Fitting a helical minibinder to a basic surface on a PD(D/E)XK endonuclease domain

A surface rich in lysine and arginine poses a mixed chemical problem: its side chains end in positive charges that water solvates well, yet their stems are flexible and nonpolar. The site considered here, on a PD(D/E)XK endonuclease domain-containing protein from Bacteroidota, spreads such residues across strands and loops, among neutral polar and hydrophobic neighbours.

The target sequence is: MSKMQNLYLGQAGHLLVMSELLYRGWNVAIPQVDRGDDIFVVKDANGDLKRVQVKTAEGKKRLKGYSAKYNLRMDQLQTPFTPDVHYVFVMRKDDGWNKFIVIDRSVLFNHRIIDKVGYEKDGTLQLQISIHDNTSKCSKVDFSKYLNDWSKFPVINH

The starting minibinder, of 79 residues, is: MKRIFRIIEQLMEAYPDDEEMQRVLHRFRRLLRKNPKNVTTETLEDVEDEIEDVAFQSGGFDDDLVERLFEALERLARQ

Predicted starting complex, target first:
């Protein structure tokens, strides 16, 4: 995929995540100053703020589902924020969008440290995430519980 | 079938110092030689997953030989 196509894919995944959050009743904003946060998510009535970072990749077809590679900065992954970051991994497949992987920064960091998920090179953590129907894995670790796990963003009835 | 053995051998030559890749490839080749009709779709899926994980650890996620092996596994699974 060309460098220009990757930029468009990234924006498409970003919009897709914003769309899901809006459907669930959460207001969304893009920070004017880019400090690594992609989306500020707000429950308007209560002022609760959440941070979301979106990573989008094209999935390669496998015998069982699809597999995609994502790049994270290790310095960002290991640095807690207040409020902390929710990662959303978005995968494009040949006939649409796959399920989201929704995972807290601290949980993903623990997987890196304890379960050795991913491959670290030059300050970048590369993650390989596979999705088939209702199952997912990353470096042999079961990631199925993160599939479409919007429990931190419950539907708000207005 | 001869094509998949050729790809396996090329991968063995491409990853000469990767002990885990060598063990996986030798095991899979032995299984294919012994009885190719006993190779289930589940076995092929497991081999694909294992090779993908090992190749990723070696920085080989986009390796053309690995992708050719996966294409050969897909053809074998459809038979």
């Amino acid at each position: 995929m060309s460098k220009m196509q990757n930029l468009y894919l990234g924006q498409a995944g970003h919009l897709l995540v914003m769309s899901e959050l809006l459907y669930r009743g959460w207001n969304v904003a893009i920070p004017q100053v880019d400090r690594g946060d992609d989306i500020f998510v707000v429950k308007d009535a209560n002022g609760d703020l959440k941070r979301v970072q979106v990573k989008t990749a094209e999935g390669k077809k496998r015998l069982k589902g699809y597999s995609a590679k994502y790049n994270l900065r290790m310095d960002q992954l290991q640095t807690p924020f207040t409020p902390d970051v929710h990662y959303v991994f978005v995968m494009r497949k040949d006939d649409g969008w796959n399920k989201f992987i929704v995972i807290d920064r601290s949980v993903l960091f623990n997987h890196r440290i304890i379960d050795k998920v991913g491959y670290e090179k030059d300050g970048t953590l590369q993650l390989q995430i596979s999705i088939h129907d209702n199952t997912s894995k990353c470096s042999k670790v079961d990631f199925s519980k993160y599939l479409n796990d919007w429990s931190k963003f419950p539907v708000i009835n207005h | 079938m001869k094509r998949i053995f050729r790809i396996i051998e090329q991968l063995m030559e491409a990853y000469p110092d990767d002990e885990e890749m060598q063990r996986v490839l030798h095991r899979f080749r032995r299984l294919l030689r012994k009885n190719p009709k006993n190779v289930t779709t589940e076995t092929l899926e497991d081999v694909e997953d294992e090779i993908e994980d090992v190749a990723f650890q070696s920085g080989g996620f986009d390796d053309d030989l690995v992708e050719r092996l996966f294409e050969a596994l897909e053809r074998l699974a459809r038979q």

All structures and effects on binding are computed by a model, and none is measured. The binder meets the target with helix 3, helix 4 and the loop between them. Each round edits the current lead, initially the starting design, and is judged against it. Edited residues always belong to the binder, and the residues they contact belong to the target.

The first round combines E45I and F70L. Glu45 on helix 3 rests against target Leu63 and Lys64, and Phe70 on helix 4 against Arg62. The pair is disfavored by the calculation and set aside. Ile45 keeps both partners and binder Ala77 meets Leu63, but Leu70 scarcely reaches Arg62. Losing either the charge near Lys64 or the ring beside the arginine could be responsible.

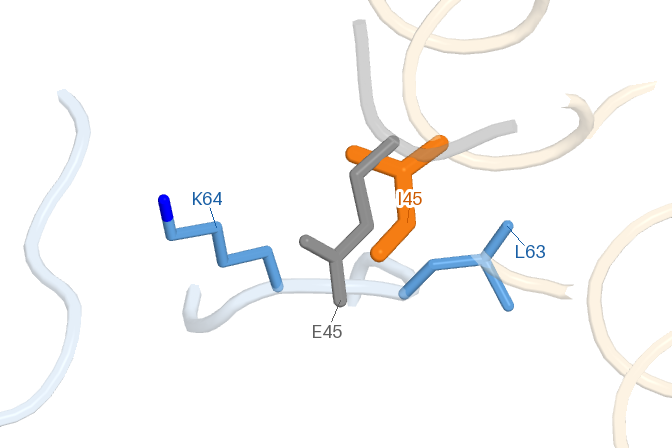
E45I is shown with the old side chain in gray, the new one in orange, and target Leu63 and Lys64 in blue. Throughout, dashed lines are the polar contacts of just the one model drawn; the description keeps to bonds found in a majority of the models.

E74K reverses the charge of a helix 4 glutamate that lies against target Leu63. The calculation is essentially indifferent, and Glu74 stays. Lys74 preserves that contact and hydrogen-bonds to the backbone of target Lys61, suggesting that either charge can be accommodated here.

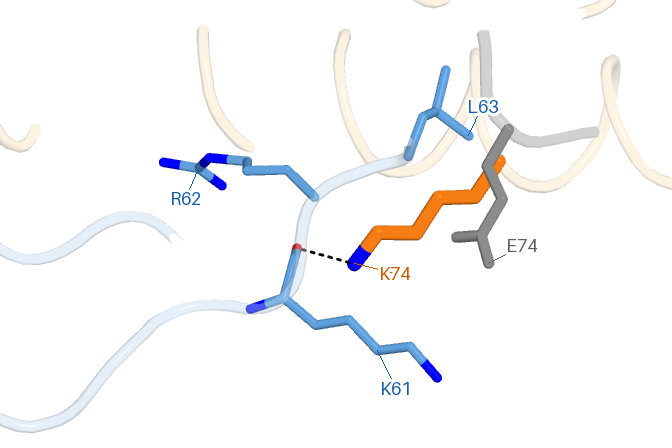
E74K is shown with target Lys61, Arg62 and Leu63.

Next come D62F and E67K. Asp62 in the binder loop only grazes target Lys60 and Lys69, while Glu67 on helix 4 forms a salt bridge with Arg62. This combination is strongly disfavored and is dropped. The model cannot place the binder reliably, perhaps because removing two acids and adding a lysine works against so positive a surface.

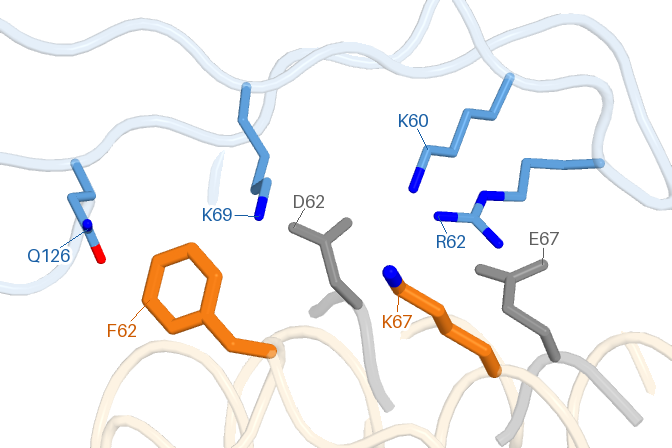
E67K and D62F appear with target Lys60, Arg62, Lys69 and Gln126.

The fourth round pairs D53Y with E67Q. Asp53 on helix 3 forms a salt bridge with target Lys137 and touches Lys140, and Glu67 pairs with Arg62. The result is favored by the calculation, so both edits enter the current lead. Tyr53 lies against target Ser139 and Lys140, Gln67 hydrogen-bonds to Arg62, and binder Phe61 gains contact with Ala68. The broad tyrosine ring may repay the lost charge pairing, although neither edit is tested alone.

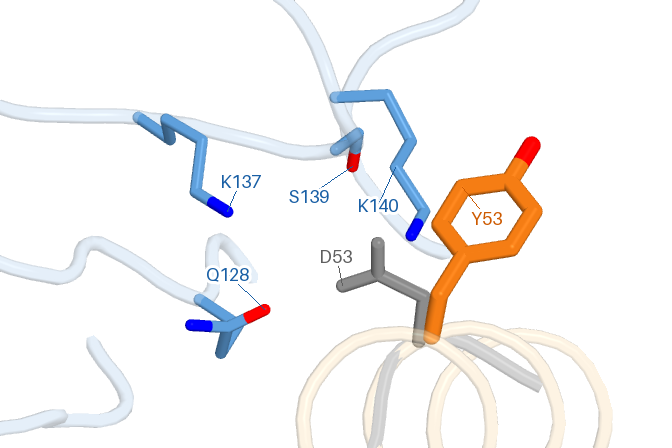
D53Y is shown with target Gln128, Lys137, Ser139 and Lys140.

F56Q and F61D make two aromatic positions polar. Phe56 on helix 3 covers target Gly118, Tyr119, Gln126, Leu127 and Gln128, while Phe61 in the loop touches Lys60, Ala68, Lys69 and Gln128. The calculation disfavors the pair heavily, and it is not kept. Gln56 hydrogen-bonds to the Gln126 backbone and Asp61 forms a salt bridge with Lys69, while binder Gln67 loses its bond to Arg62. The new polar links apparently cannot replace what is lost.

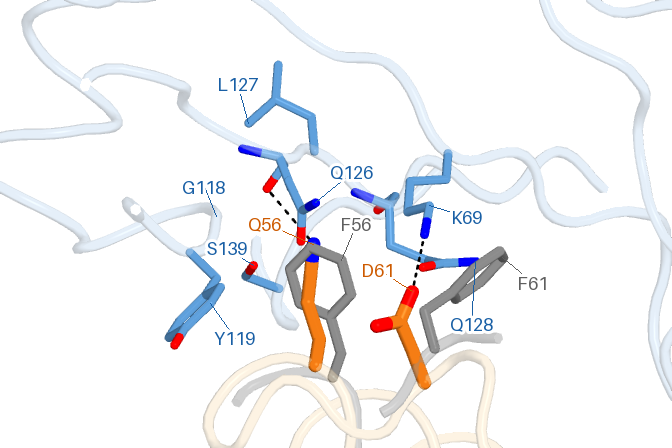
F56Q and F61D appear with target residues including Lys69, Tyr119, Gln126 and Gln128.

F56L replaces the same Phe56 ring, alongside L73R at a helix 4 leucine that only brushes target Leu63. These edits are strongly disfavored and discarded. No dependable binding arrangement emerges, so contacts cannot explain the result, though an added positive charge near a basic loop is one plausible cause.

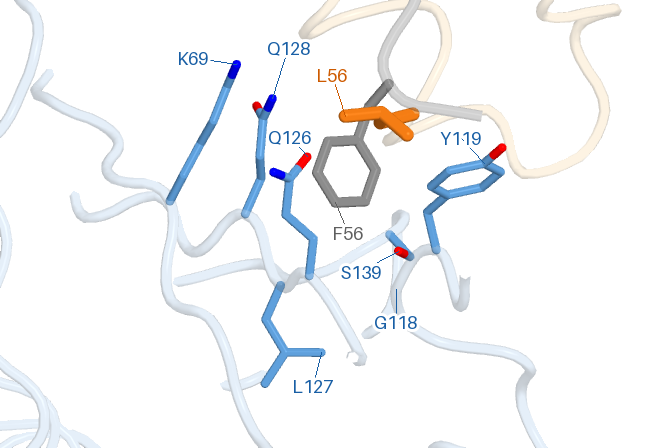
F56L is shown with target residues including Gly118, Tyr119, Gln126 and Gln128.

In the seventh round, E45W enlarges the residue beside target Leu63 and Lys64, and A77L enlarges a helix 4 alanine that hardly reaches Leu63. The calculation disfavors them, leaving the current lead in place. Trp45 retains both neighbours, and binder Leu77 and Leu73 now press against Leu63. The extra nonpolar contact may be worth less than the charge of Glu45.

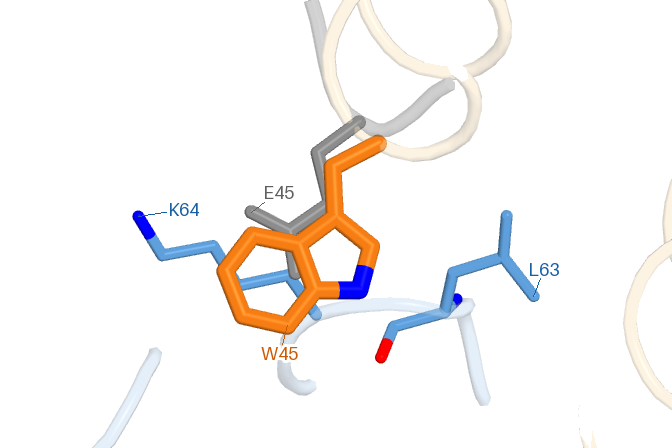
E45W appears beside target Leu63 and Lys64.

E48D shortens a helix 3 glutamate that lies against target Arg62 and Leu63 and hydrogen-bonds to the Leu63 backbone. It is strongly disfavored by the calculation, and Glu48 stays. Asp48 gains a salt bridge and a backbone hydrogen bond with Arg62, but the bond to Leu63 disappears, as does that from binder Gln67 to Arg62. Since charge is conserved, side-chain reach is probably what matters.

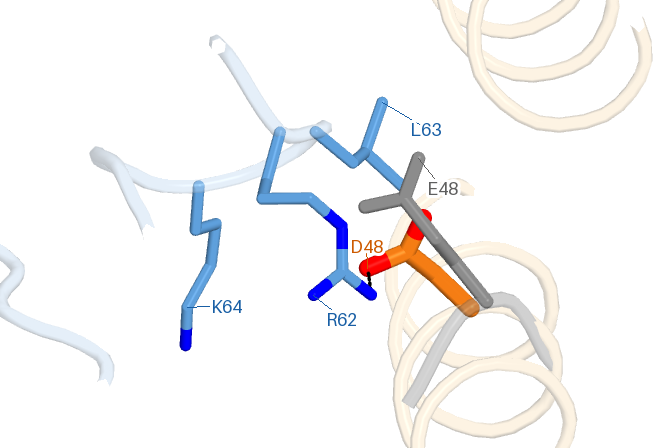
E48D is shown with target Arg62, Leu63 and Lys64.

E50D alters a helix 3 residue with no persistent target partner, while Q67M replaces the glutamine bonded to target Arg62. The pair is disfavored and left behind. Asp50 forms a salt bridge with Lys140, and Met67 rests on Lys60. Giving up a polar partner for Arg62 may cost more than the new bridge supplies.

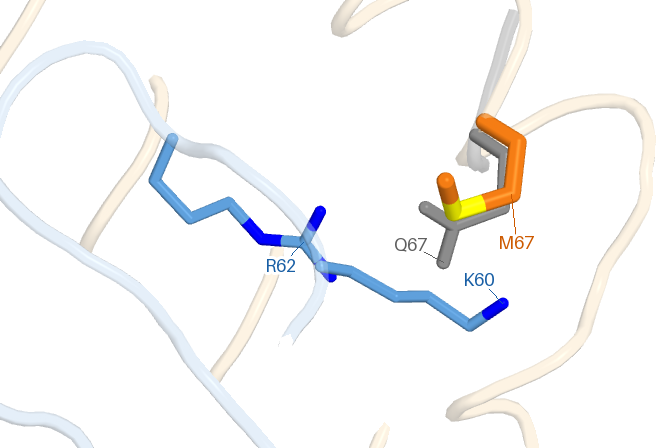
Q67M appears with target Lys60 and Arg62.

The tenth round joins F61K, at the ring touching target Lys60, Ala68, Lys69 and Gln128, to E74F, at the glutamate beside Leu63. The calculation disfavors this design, and neither edit is retained. Phe74 contacts target Lys61 and Leu63, but the binder's new Lys61 finds no lasting partner, and its neighbour Asp62 loses the salt bridges to Lys60 and Lys69 that it has in the current lead. A loosened binder loop is the likely cost.

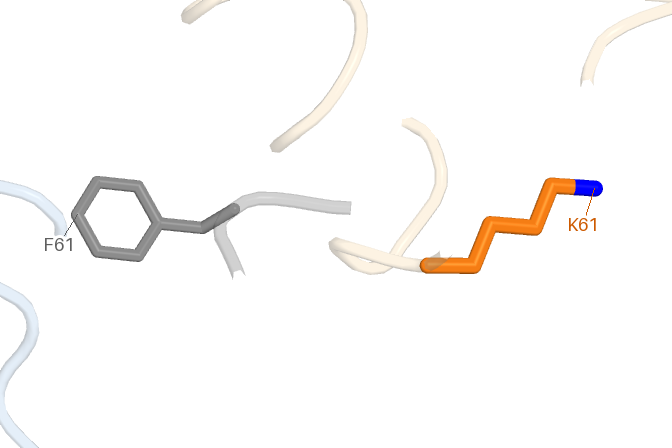
F61K is shown with the old binder laid onto the new pose and no target residue near enough to draw.

Q67E restores the acid at the position that hydrogen-bonds to target Arg62, and E71A trims a helix 4 residue with no stable contact. The pair is neither favored nor disfavored, so the current lead stands. Glu67 forms salt bridges with Lys60 and Arg62, while Ala71 remains unengaged. Either an amide or an acid seems able to serve at position 67.

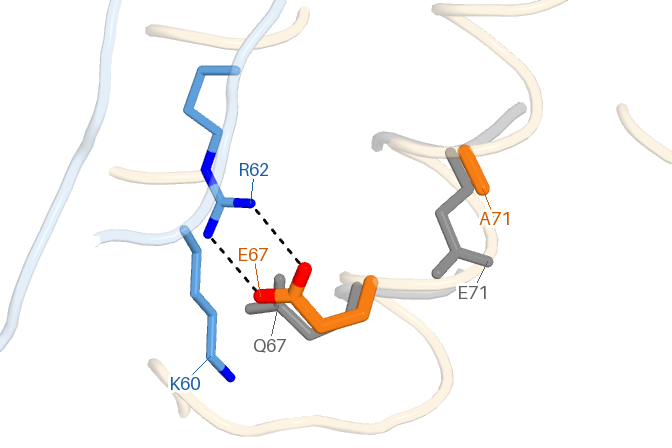
Q67E and E71A appear with target Lys60 and Arg62.

F56A removes the ring that covers target Gly118, Tyr119, Gln126, Leu127 and Gln128. The edit is favored by the calculation and joins the current lead. Ala56 touches only Gln128, but binder Gln57 now hydrogen-bonds to Ser139, and Phe61 gains target Ser67. A small residue may let its neighbours settle more closely. The earlier glutamine and leucine are bulkier, but each comes with a second edit, so their own effects remain unknown.

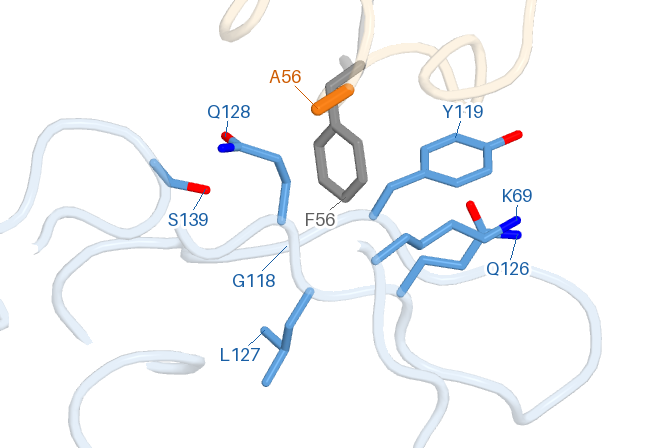
F56A is shown with target residues including Tyr119, Gln126, Gln128 and Ser139.

With F70W, the helix 4 ring resting on target Arg62 becomes an indole. The calculation disfavors this sharply, and Phe70 remains. The model gives no trustworthy placement to inspect, but the space beside the arginine may be too tight for tryptophan.

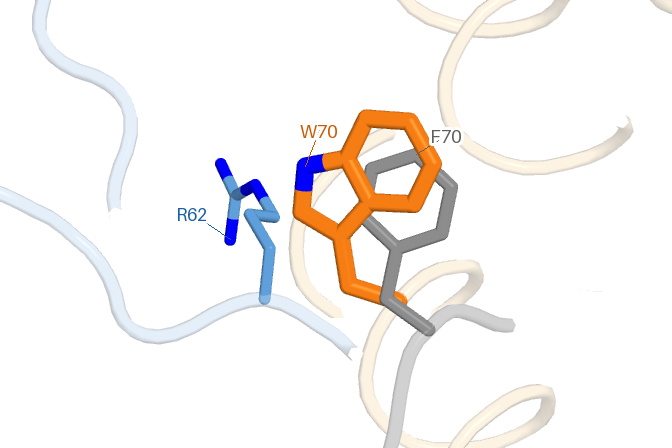
F70W appears beside target Arg62.

The fourteenth round makes D49E and V54I on helix 3. Asp49 forms a salt bridge with target Lys137, whereas Val54 has no regular target contact. Together they are favored, and both are carried forward. Glu49 keeps the bridge and Ile54 stays out of the interface, so the contacts do not explain the gain. Both new residues generally suit a helix better than their predecessors, which may contribute.

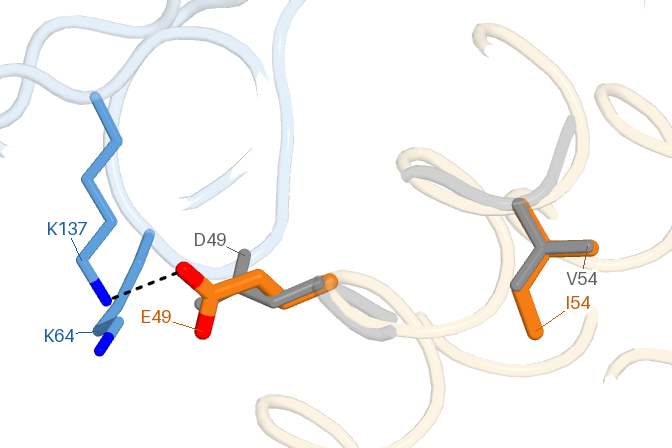
D49E and V54I are shown with target Lys64 and Lys137.

F61K now returns alone, replacing a ring that touches target Lys60, Ser67, Ala68, Lys69 and Gln128. It is disfavored by the calculation and dropped. The lysine holds no consistent contact, and although binder Asp63 gains a salt bridge with Lys69, the links from Ala56 to Gln128, Gln57 to Ser139 and Asp62 to Lys60 vanish. Phe61 thus appears to position its neighbours as well as supplying its own packing.

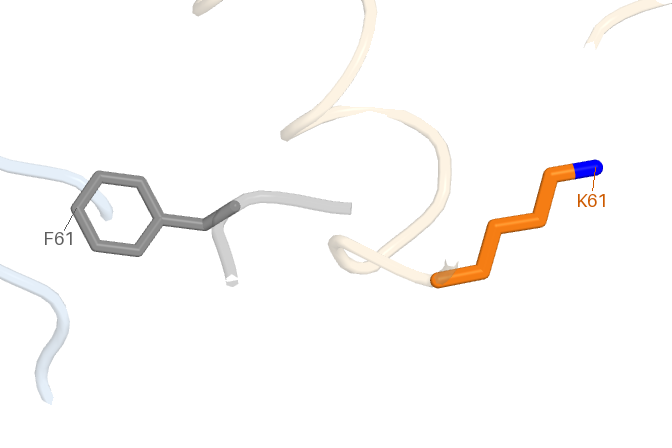
F61K is shown with the previous binder superposed on the new pose, with no target residue close enough to include.

E45S puts a short, neutral side chain in place of the glutamate against target Leu63 and Lys64. The calculation disfavors it, so Glu45 is kept. Ser45 touches both residues and binder Glu42 forms a salt bridge with Lys64, but Gln57 loses its bond to Ser139. Taken with the isoleucine and tryptophan variants, this suggests a preference for a long acidic side chain.

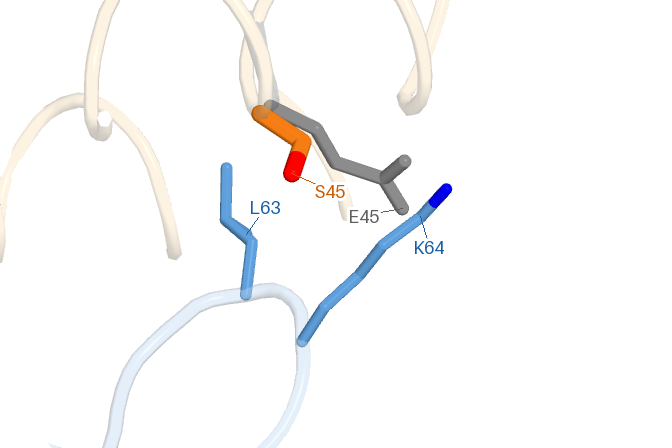
E45S appears beside target Leu63 and Lys64.

E48Y introduces a ring where glutamate contacts target Arg62 and bonds to the Leu63 backbone. This edit is heavily disfavored and is not adopted. The binder has no reliable modelled position, plausibly because tyrosine adds bulk while reproducing neither the charge nor the hydrogen-bond geometry of glutamate.

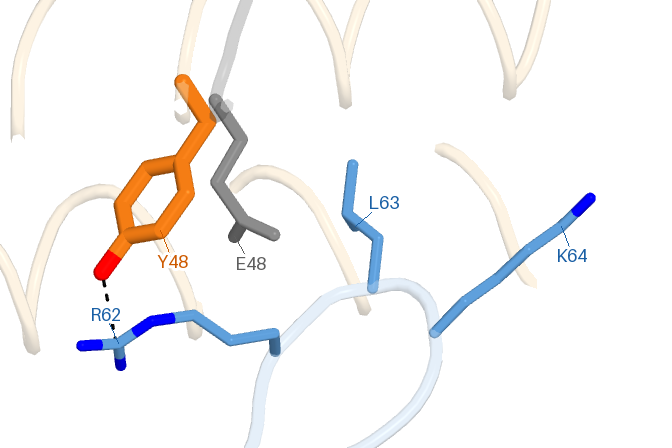
E48Y is shown with target Arg62, Leu63 and Lys64.

Q57V exchanges the helix 3 glutamine that hydrogen-bonds to target Ser139 for a branched nonpolar residue. Valine is disfavored by the calculation, and the current lead is unchanged. Val57 merely skims Tyr119, and its side chain cannot form the hydrogen bond, which probably accounts for the decline.

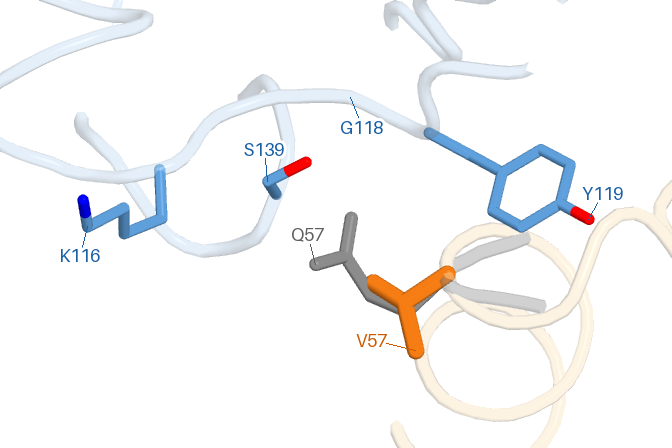
Q57V appears with target Lys116, Gly118, Tyr119 and Ser139.

The nineteenth round couples E45S, beside target Leu63 and Lys64, with F61N, at the ring spanning Lys60, Ser67, Ala68, Lys69 and Gln128. The pair is disfavored and set aside. Ser45 keeps its neighbours, but Asn61 retains only Gln128, to which it hydrogen-bonds, and binder Glu52, Ala56 and Gln57 each lose a contact. A small amide seems a poor substitute for the ring, although E45S is already disfavored alone.

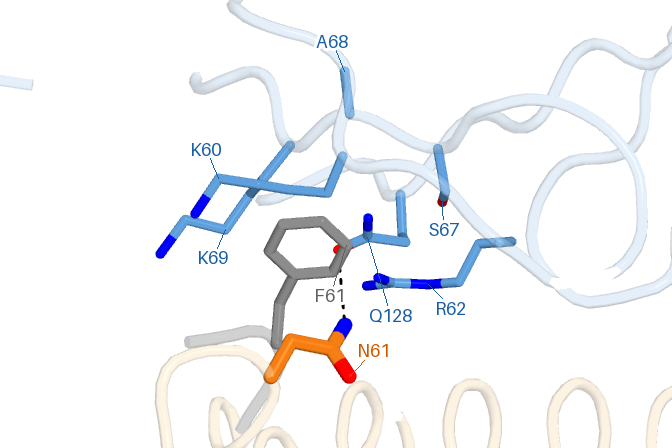
F61N is shown with target Lys60, Arg62, Ser67, Ala68, Lys69 and Gln128.

The best design overall comes from the fourteenth round and carries D49E, D53Y, V54I, F56A and E67Q. It is strongly favored by the calculation over the start, and its interface is predicted with confidence.

Its sequence is: MKRIFRIIEQLMEAYPDDEEMQRVLHRFRRLLRKNPKNVTTETLEDVEEEIEYIAAQSGGFDDDLVQRLFEALERLARQ

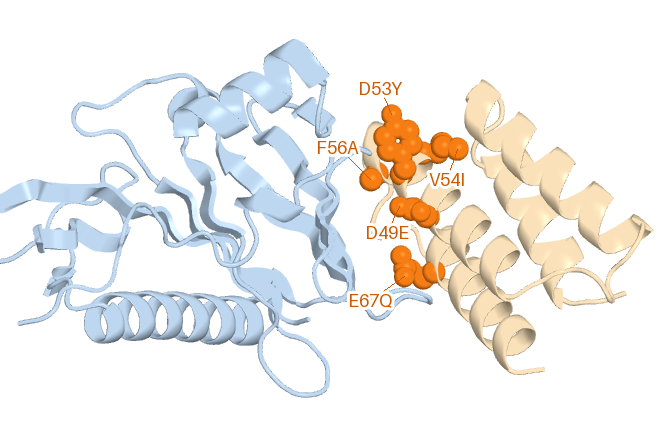
The final complex shows the target in pale blue and the binder in pale orange, with side chains that differ from the start as orange spheres.

The predictions favor an acidic binder face with a few well-fitted aromatic rings. On helix 3, Glu48 appears to need its full length to bond to the backbone of target Leu63, and Glu45 is preferred beside Lys64. Glu49 pairs with target Lys137, while Glu52, which is never edited, engages Arg62, Ser67 and Gln128. Further along, the preferred arrangement has Tyr53 against target Ser139 and Lys140, a small residue at position 56, and Gln57 bonded to Ser139.

In the binder loop, the predictions favor Phe61 lying across the target strands, with Asp62 beside it meeting Lys60 and Lys69. On helix 4, they favor Phe70 and either glutamine or glutamate at position 67 as partners for target Arg62, while position 74 tolerates a charge reversal. Predicted binding suffers when Glu48 is shortened or made aromatic, Phe70 is enlarged, Glu45 is neutralized, Gln57 becomes valine, or Phe61 gives way to a polar residue. Positive charges at positions 67 and 73 are also suspect, though tested only alongside other edits. At this site, the calculation appears to reward the reach and fit of a side chain more than the amount of surface it covers.